# Nanobody substitutions against a viral helix-turn-helix protein

The target is a viral helix-turn-helix DNA binding domain protein.

Target sequence: MSDHQRTLRTVAEANGWTRRVESPWSWWSESYVRETGGQSERIHLRWRQGRLTDVAAYNHIGVIVVPKRAKVREVRELLESARE

Starting nanobody, numbered sequentially along the chain: QLQLVESGGGLVQPGGSLRLSCEASGFTVSSNAMGWYRQAPGKQRELVAYITRSGGPLYADSVKGRFTISRDNAKNTVYLQMNSLRPEDTAIYYCAKSYRFSMPDPRDYWGKGTPVTVSS

Predicted starting complex, target first:
Amino acid sequence: MSDHQRTLRTVAEANGWTRRVESPWSWWSESYVRETGGQSERIHLRWRQGRLTDVAAYNHIGVIVVPKRAKVREVRELLESARE
Amino acid sequence: QLQLVESGGGLVQPGGSLRLSCEASGFTVSSNAMGWYRQAPGKQRELVAYITRSGGPLYADSVKGRFTISRDNAKNTVYLQMNSLRPEDTAIYYCAKSYRFSMPDPRDYWGKGTPVTVSS
């Protein structure tokens, strides 16, 4: 597990996200799920050789919100959303 | 007193372009996550584009590759460049000081909206 992946897991736990490990056959490596008012939020991450390669995010309607680039800093900000 | 003023909406033919502007006062856009949302008649208000505090853009899948969110910190303004417009993009577009990337939040502050109509 890379330092970046460990950092994102720590941030996610601090912000009420539950981690799910995806199956080995999934395109995604892991996902984070958080419940808000009966609605769920989900962020999927794909890691290759310690590098974040893909990100997808879903809202309660199922719309995909995809960062233009898969950057750890930007995923961190999504995990921290609504915290303030 | 917070204020968000959207402009740049109008009537455009399919395939056309529009640039929406959202001028903020009472807070700095560079220190806040900001979003563009849209609402068509009979539908829920939906996220179109979101820009994180650090400037990272996110897009709804339906507009990715056609729309670009940006900001000009000196003008305290957020933009939405809309290219290759389709009739399905017809809606009132709202700028927001946005607390969640995923859904509207009760703490969000909204502009009054600017209408966009894409029609032959």
């Amino acid at each position: 597990m890379s330092d970046h992946q460990r950092t994102l897991r720590t941030v996610a736990e601090a912000n009420g996200w539950t981690r799910r490990v995806e199956s080995p056959w999934s395109w995604w490596s892991e996902s984070y799920v958080r419940e808000t008012g009966g609605q769920s939020e989900r962020i999927h991450l794909r890691w290759r050789q310690g590098r974040l390669t893909d990100v997808a995010a879903y809202n309660h309607i199922g719309v995909i919100v995809v960062p233009k680039r898969a950057k750890v800093r930007e995923v961190r900000e999504l995990l921290e959303s609504a915290r303030e | 007193q917070l204020q968000l003023v959207e402009s740049g909406g109008g009537l455009v033919q399919p395939g056309g372009s529009l640039r929406l502007s959202c001028e903020a006062s009472g807070f700095t856009v560079s220190s806040n996550a900001m979003g563009w949302y849209r609402q068509a008649p009979g539908k829920q208000r939906e996220l179109v584009a979101y820009i994180t505090r650090s400037g990272g853009p996110l897009y709804a899948d339906s507009v990715k590759g056609r729309f670009t969110i940006s900001r000009d910190n000196a003008k305290n303004t957020v933009y939405l460049q809309m290219n290759s417009l389709r009739p399905e993009d017809t809606a009132i577009y709202y700028c927001a000081k946005s607390y969640r990337f995923s859904m509207p939040d009760p703490r969000d502050y909204w502009g009054k909206g600017t209408p966009v109509t894409v029609s032959s």

All structures and binding changes here are computed predictions, not measurements.

## Step 1: L58I/Y59F/Y99W

In the binder's CDR2, L58 rests on target L78 and Y59 grazes target I64 and V65. In CDR3, Y99 shares a backbone hydrogen bond with target A82. Predicted affinity for L58I/Y59F/Y99W goes down relative to the start.

The variant cannot be placed reliably, so contacts do not explain the loss. The starting design remains the current lead.

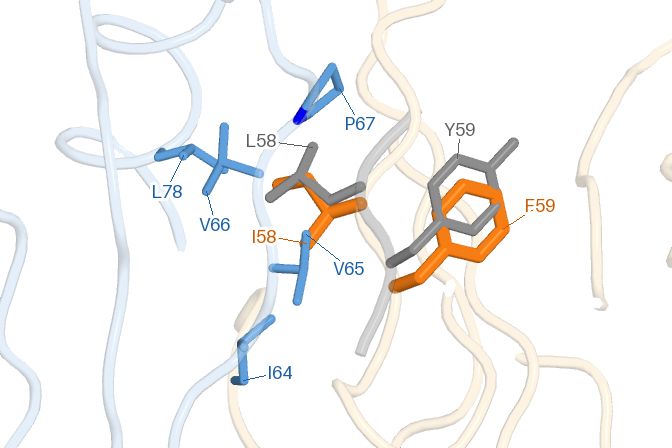
L58I and Y59F near target I64, V65 and L78, with old side chains gray, new ones orange and target residues blue. Each close-up shows one of several predicted models, with close polar atoms joined by dashes; the text goes by what most predictions agree on, which may be fewer bonds.

## Step 2: S31T/G56L/P57R

Here S31T/G56L/P57R is examined. Binder S31 in CDR1 has no steady contact, while G56 and P57 in CDR2 only brush target E74 and P67, respectively. Modelled binding is greatly enhanced, and this variant becomes the current lead.

Binder L56 now packs against target P67, E74 and L78, and framework E46 gains contact with target I61. Binder T31 still has no steady partner, and R57 only skims target V65 and P67. Leucine covering a largely nonpolar patch is the likeliest cause, though this step does not isolate it.

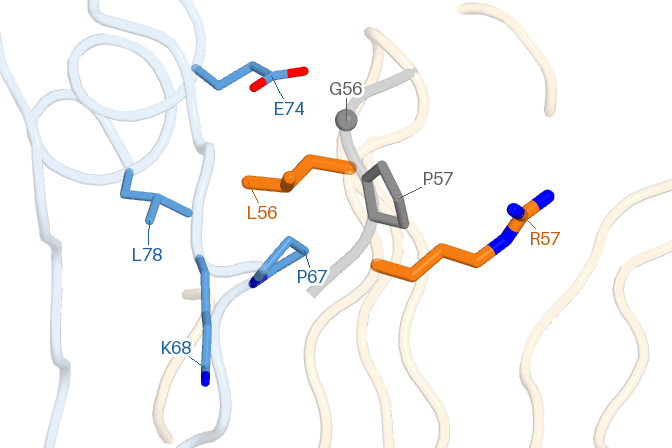
G56L and P57R beside target P67, K68, E74 and L78.

## Step 3: R57L/R100S

R57L/R100S removes two binder arginines. R57 lightly touches target V65 and P67, while R100 in CDR3 forms a salt bridge with target E41, hydrogen-bonds to T36 and lies against T36 and A82. The variant shows a large predicted loss in affinity relative to the current lead.

No dependable complex emerges. Losing the polar network of R100 is a plausible cause, but R57L may contribute.

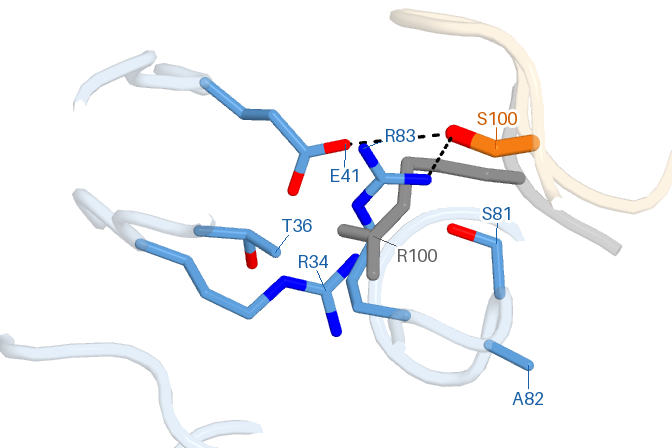
R100S among target R34, T36, E41 and A82.

## Step 4: F101L

F101L replaces the CDR3 ring that nestles among target W17, I43, I64 and L78. The variant's computed affinity decreases sharply against the current lead.

Its position on the target is uncertain. Leucine is nonpolar too, which suggests that this hydrophobic cluster needs the size or flat shape of the ring.

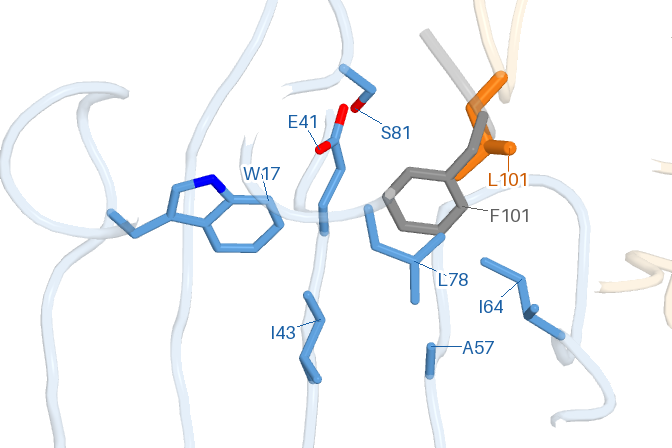
F101L among target W17, I43, I64 and L78.

## Step 5: L56G

L56G removes the binder side chain covering target P67, E74 and L78. Predicted affinity falls far below that of the current lead.

The model settles on no clear binding mode. Binder T31 and R57 are still present, so the leucine itself matters, probably through its packing and perhaps by making the loop less flexible than glycine does.

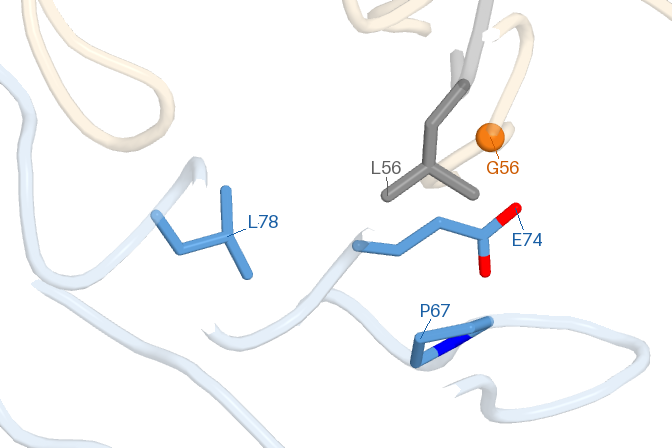
L56G facing target P67, E74 and L78.

## Step 6: Y99R/M103L/R107Y

Here Y99R/M103L/R107Y is examined in CDR3. Binder Y99 bonds to the backbone of target A82, and M103 skims target S40, E41, N59 and H60. Binder R107 hydrogen-bonds to the backbone of target A82 and R83 and forms a salt bridge with E84. Modelled binding is greatly diminished compared with the current lead.

The new contacts cannot be assigned. Tyrosine cannot replace the salt bridge, which may explain part of the loss.

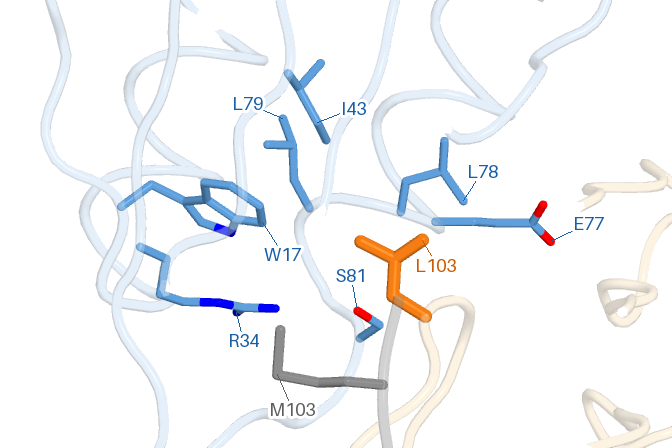
M103L, with the variant laid onto the earlier design's pose, shown with target W17, R34, I43 and L78.

## Step 7: L56G/R57P/Y99R

L56G/R57P/Y99R restores the starting CDR2 and changes CDR3. Binder L56 covers target P67, E74 and L78, R57 grazes target V65 and P67, and Y99 bonds to target A82. The binder shows a steep predicted loss relative to the current lead.

No trustworthy placement results. Removing L56 could suffice, as in step 5, so the effect of Y99R remains unknown.

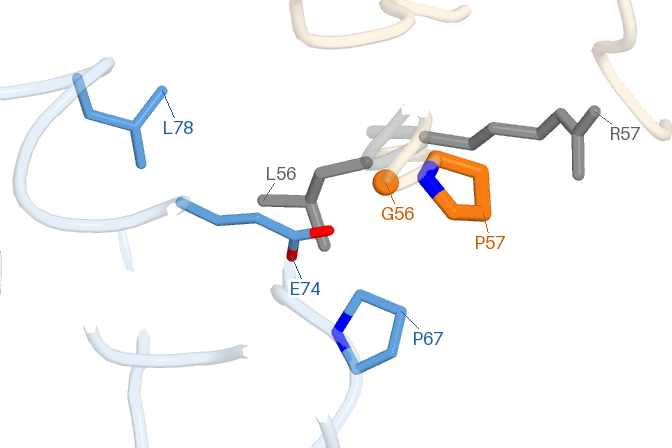
L56G and R57P near target P67, E74 and L78.

## Step 8: L56G/R57A

L56G/R57A replaces the leucine on target P67, E74 and L78 and the arginine beside target V65 and P67. Computed affinity decreases greatly against the current lead.

The binder shifts, and the backbones of its G56 and A57 hydrogen-bond to target E74 and V65, respectively. Binder T52 trades its hydrogen bond from target E77 to E74, and framework contacts with target I61 and I64 disappear. The new bonds apparently cannot make up for the lost packing.

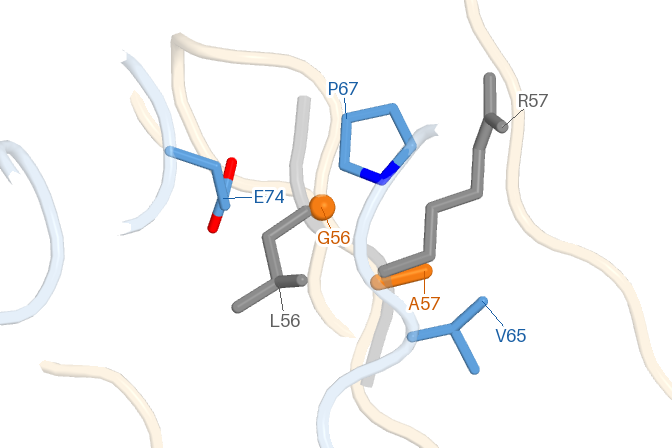
L56G and R57A near target V65, P67 and E74, with the old binder laid onto the new pose.

## Step 9: Y99M/D105F

Binder Y99 shares a backbone hydrogen bond with target A82, which D105, also in CDR3, only just reaches. Predicted affinity for Y99M/D105F drops far below the current lead.

Binder M99 keeps the bond and packs against target A82, while F105 lies on target E84. However, binder R100 loses its salt bridge to target E41, and S102 its backbone bond to target N59. The added nonpolar bulk may disturb the loop's polar anchors.

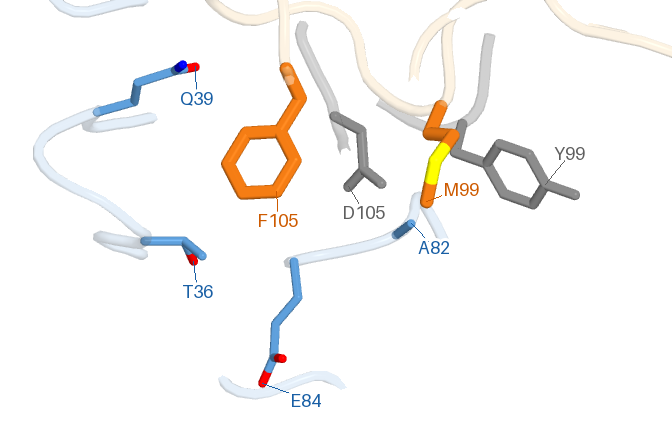
Y99M and D105F with target T36, Q39, A82 and E84.

## Step 10: R107A

Here R107A is examined, truncating the arginine that bonds to the backbone of target A82 and R83 and pairs with E84. Modelled binding is much weaker than for the current lead.

The variant has no well-defined placement. Alanine offers neither charge nor side-chain hydrogen bonds, so the binder probably loses its hold on the target's acidic end.

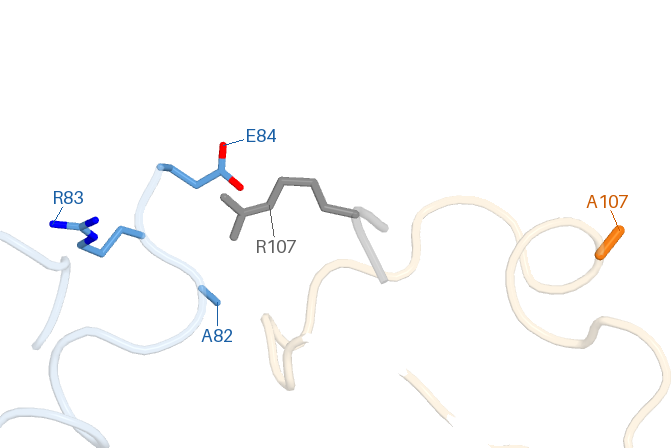
R107A beside target A82, R83 and E84, with the variant laid onto the earlier design's pose.

## Step 11: Y59L/S102I

Binder Y59 pairs backbones with target V65. Binder S102 hydrogen-bonds to target E41 and makes a backbone bond with target N59. After Y59L/S102I, the binder shows a large predicted loss relative to the current lead.

Both backbone bonds survive. Binder I102 packs against target E41, N59 and I64 but lacks the hydrogen bond to E41, and binder F101 loses contact with target W17. Covering a carboxylate without offering a donor may be costly, although Y59L could also be responsible.

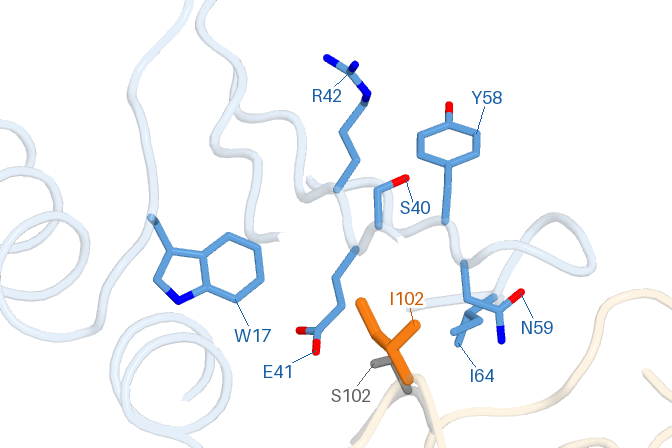
S102I among target W17, E41, N59 and I64.

## Step 12: S54N/L58K/S102H

Binder S54 in CDR2 hydrogen-bonds to target E77, L58 sits on target I64, V66 and L78, and S102 bonds to target E41 and N59. The S54N/L58K/S102H variant's computed affinity decreases sharply against the current lead.

The complex is too uncertain to read. Lysine would put a charge on a hydrophobic patch, and both serine replacements may crowd their sites, but these effects cannot be separated.

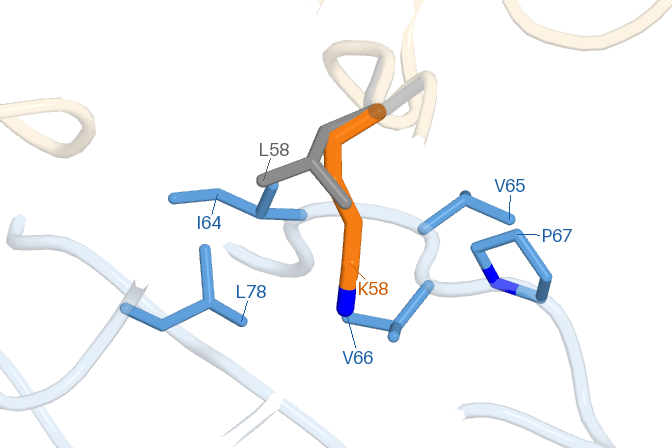
L58K near target I64, V66 and L78, with the variant laid onto the earlier design's pose.

## Step 13: F101M

F101M puts a flexible chain in place of the ring contacting target W17, I43, I64 and L78. Predicted affinity goes down steeply from the current lead.

The model finds no convincing arrangement. Together with F101L, this suggests that hydrophobicity alone is insufficient and that a broad, rigid ring fits better.

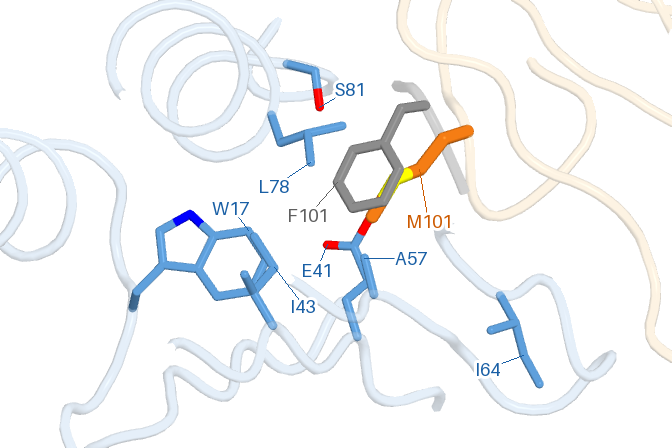
F101M among target W17, I43, I64 and L78.

## Step 14: Y99H/S102T

Here Y99H/S102T is examined. Binder Y99 holds target A82 through the backbone, and S102 bonds to target E41 and N59. Modelled binding is enhanced, and both substitutions enter the current lead.

Binder H99 keeps the same backbone bond. T102 preserves the serine's hydrogen bonds and adds packing against target N59 and I64. Threonine plausibly supplies the packing seen with isoleucine while retaining the hydroxyl, though Y99H may share the credit.

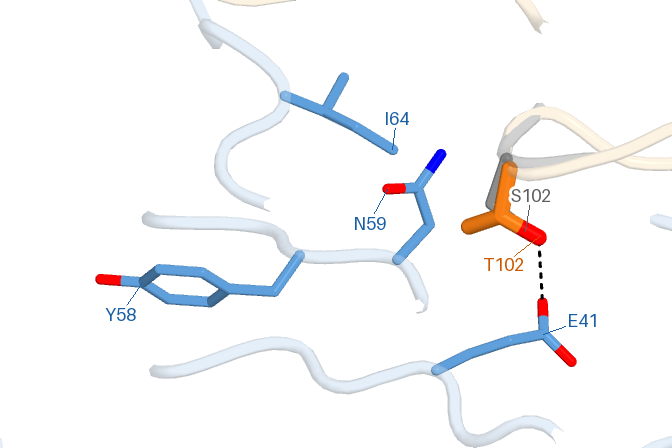
S102T beside target E41, Y58, N59 and I64.

## Step 15: D105S

Binder D105 makes only glancing contact with target A82. After D105S, the binder shows a predicted gain in affinity over the current lead and replaces it.

Binder S105 hydrogen-bonds to the backbone of target E84. Binder F101, M103 and P106 gain packing against target S81, H60 and E84, respectively, while R100 and R107 give up some contacts. The gain likely reflects the new bond and the removal of a negative charge near target E84.

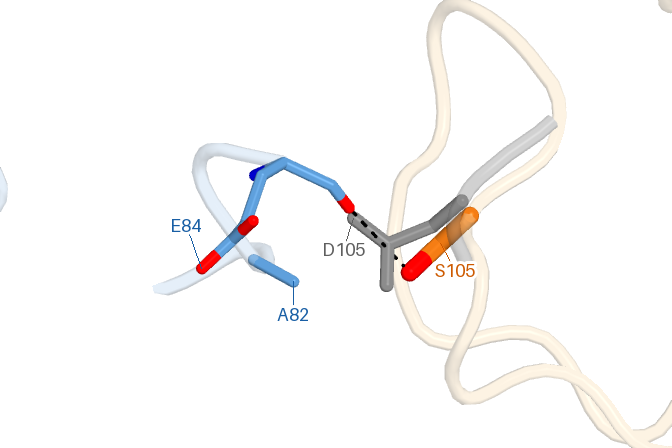
D105S beside target A82 and E84.

## Step 16: H99Y/F101N/P106N

Binder H99 bonds to target A82, F101 contacts target I43, I64, L78 and S81, and P106 rests on target E84. The H99Y/F101N/P106N variant's computed affinity decreases greatly against the current lead.

The binder shifts, leaving its Y99 and N101 without steady contacts and separating framework D61 from target V63. Binder N106 hydrogen-bonds to target H60 and E84. Given the other results at position 101, losing the ring is the probable main cause.

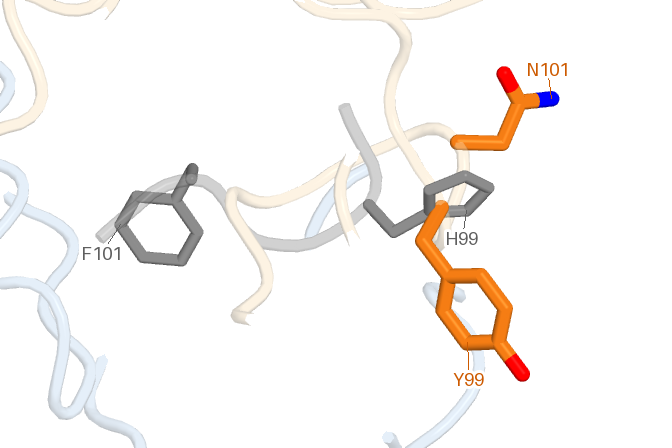
F101N and H99Y, with the old binder laid onto the new pose and no target residue close enough to draw.

## Step 17: R100T

Binder R100 pairs with target E41, hydrogen-bonds to T36 and lies along A82, R83 and E84, though it sits near the like charge of target R34. Predicted affinity for R100T falls far below the current lead.

Binder T100 only grazes target R34, E41, S81 and A82, and binder F101, T102 and S105 also lose contacts. Arginine's reach and salt bridge appear to outweigh any repulsion and help position the loop.

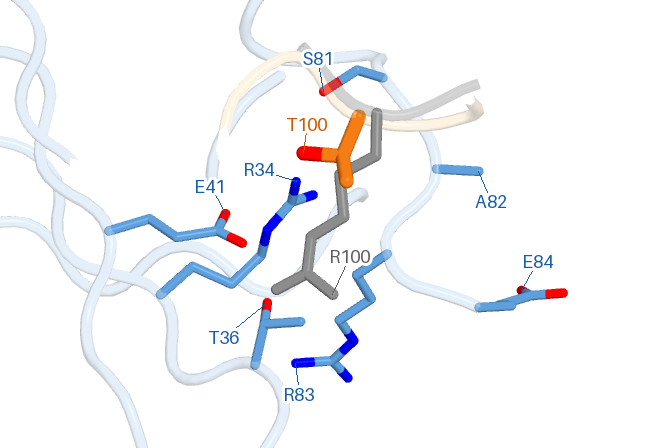
R100T among target R34, T36, E41, A82 and E84.

## The final design and what the target wants

The best design comes from step 15 and carries S31T/G56L/P57R/Y99H/S102T/D105S. It is predicted to bind far better than the start, with a confidently modelled interface.

Final sequence: QLQLVESGGGLVQPGGSLRLSCEASGFTVSTNAMGWYRQAPGKQRELVAYITRSGLRLYADSVKGRFTISRDNAKNTVYLQMNSLRPEDTAIYYCAKSHRFTMPSPRDYWGKGTPVTVSS

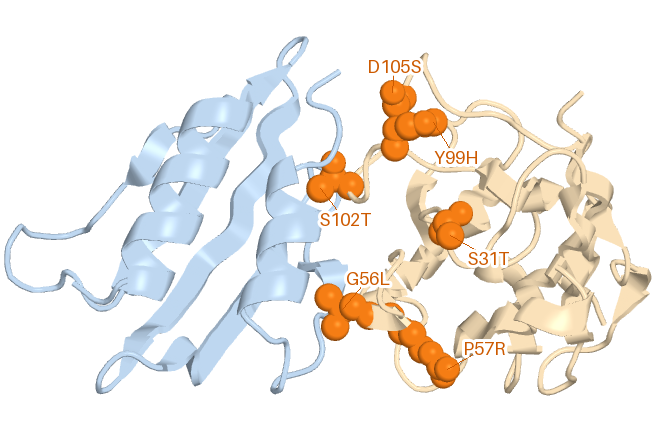
The final complex, with the target pale blue, the binder pale orange and side chains that differ from the start as orange spheres.

The predictions favor nonpolar cover for the target surface around I64, P67 and L78. This means phenylalanine at binder position 101 and leucine at 56, both supported by single substitutions. Binder L58 also packs here, but is changed only in combinations.

Around this core, they favor partners for the target's glutamates. Binder R100 and R107 form salt bridges with target E41 and E84. Small hydroxyl residues supply hydrogen bonds: binder T102 to target E41, S105 to the backbone of target E84, and T52 and S54 to target E77. Binder positions 59 and 99 bond through their backbones, and their side-chain preferences remain unresolved, as do those of 31 and 57.

The predictions disfavor glycine at binder position 56, leucine or methionine at 101, and shortening R100 or R107, and they prefer serine to aspartate at 105. Less certainly, they argue against a charge at 58, losing the hydroxyl at 102, and adding CDR3 bulk at the expense of existing polar bonds.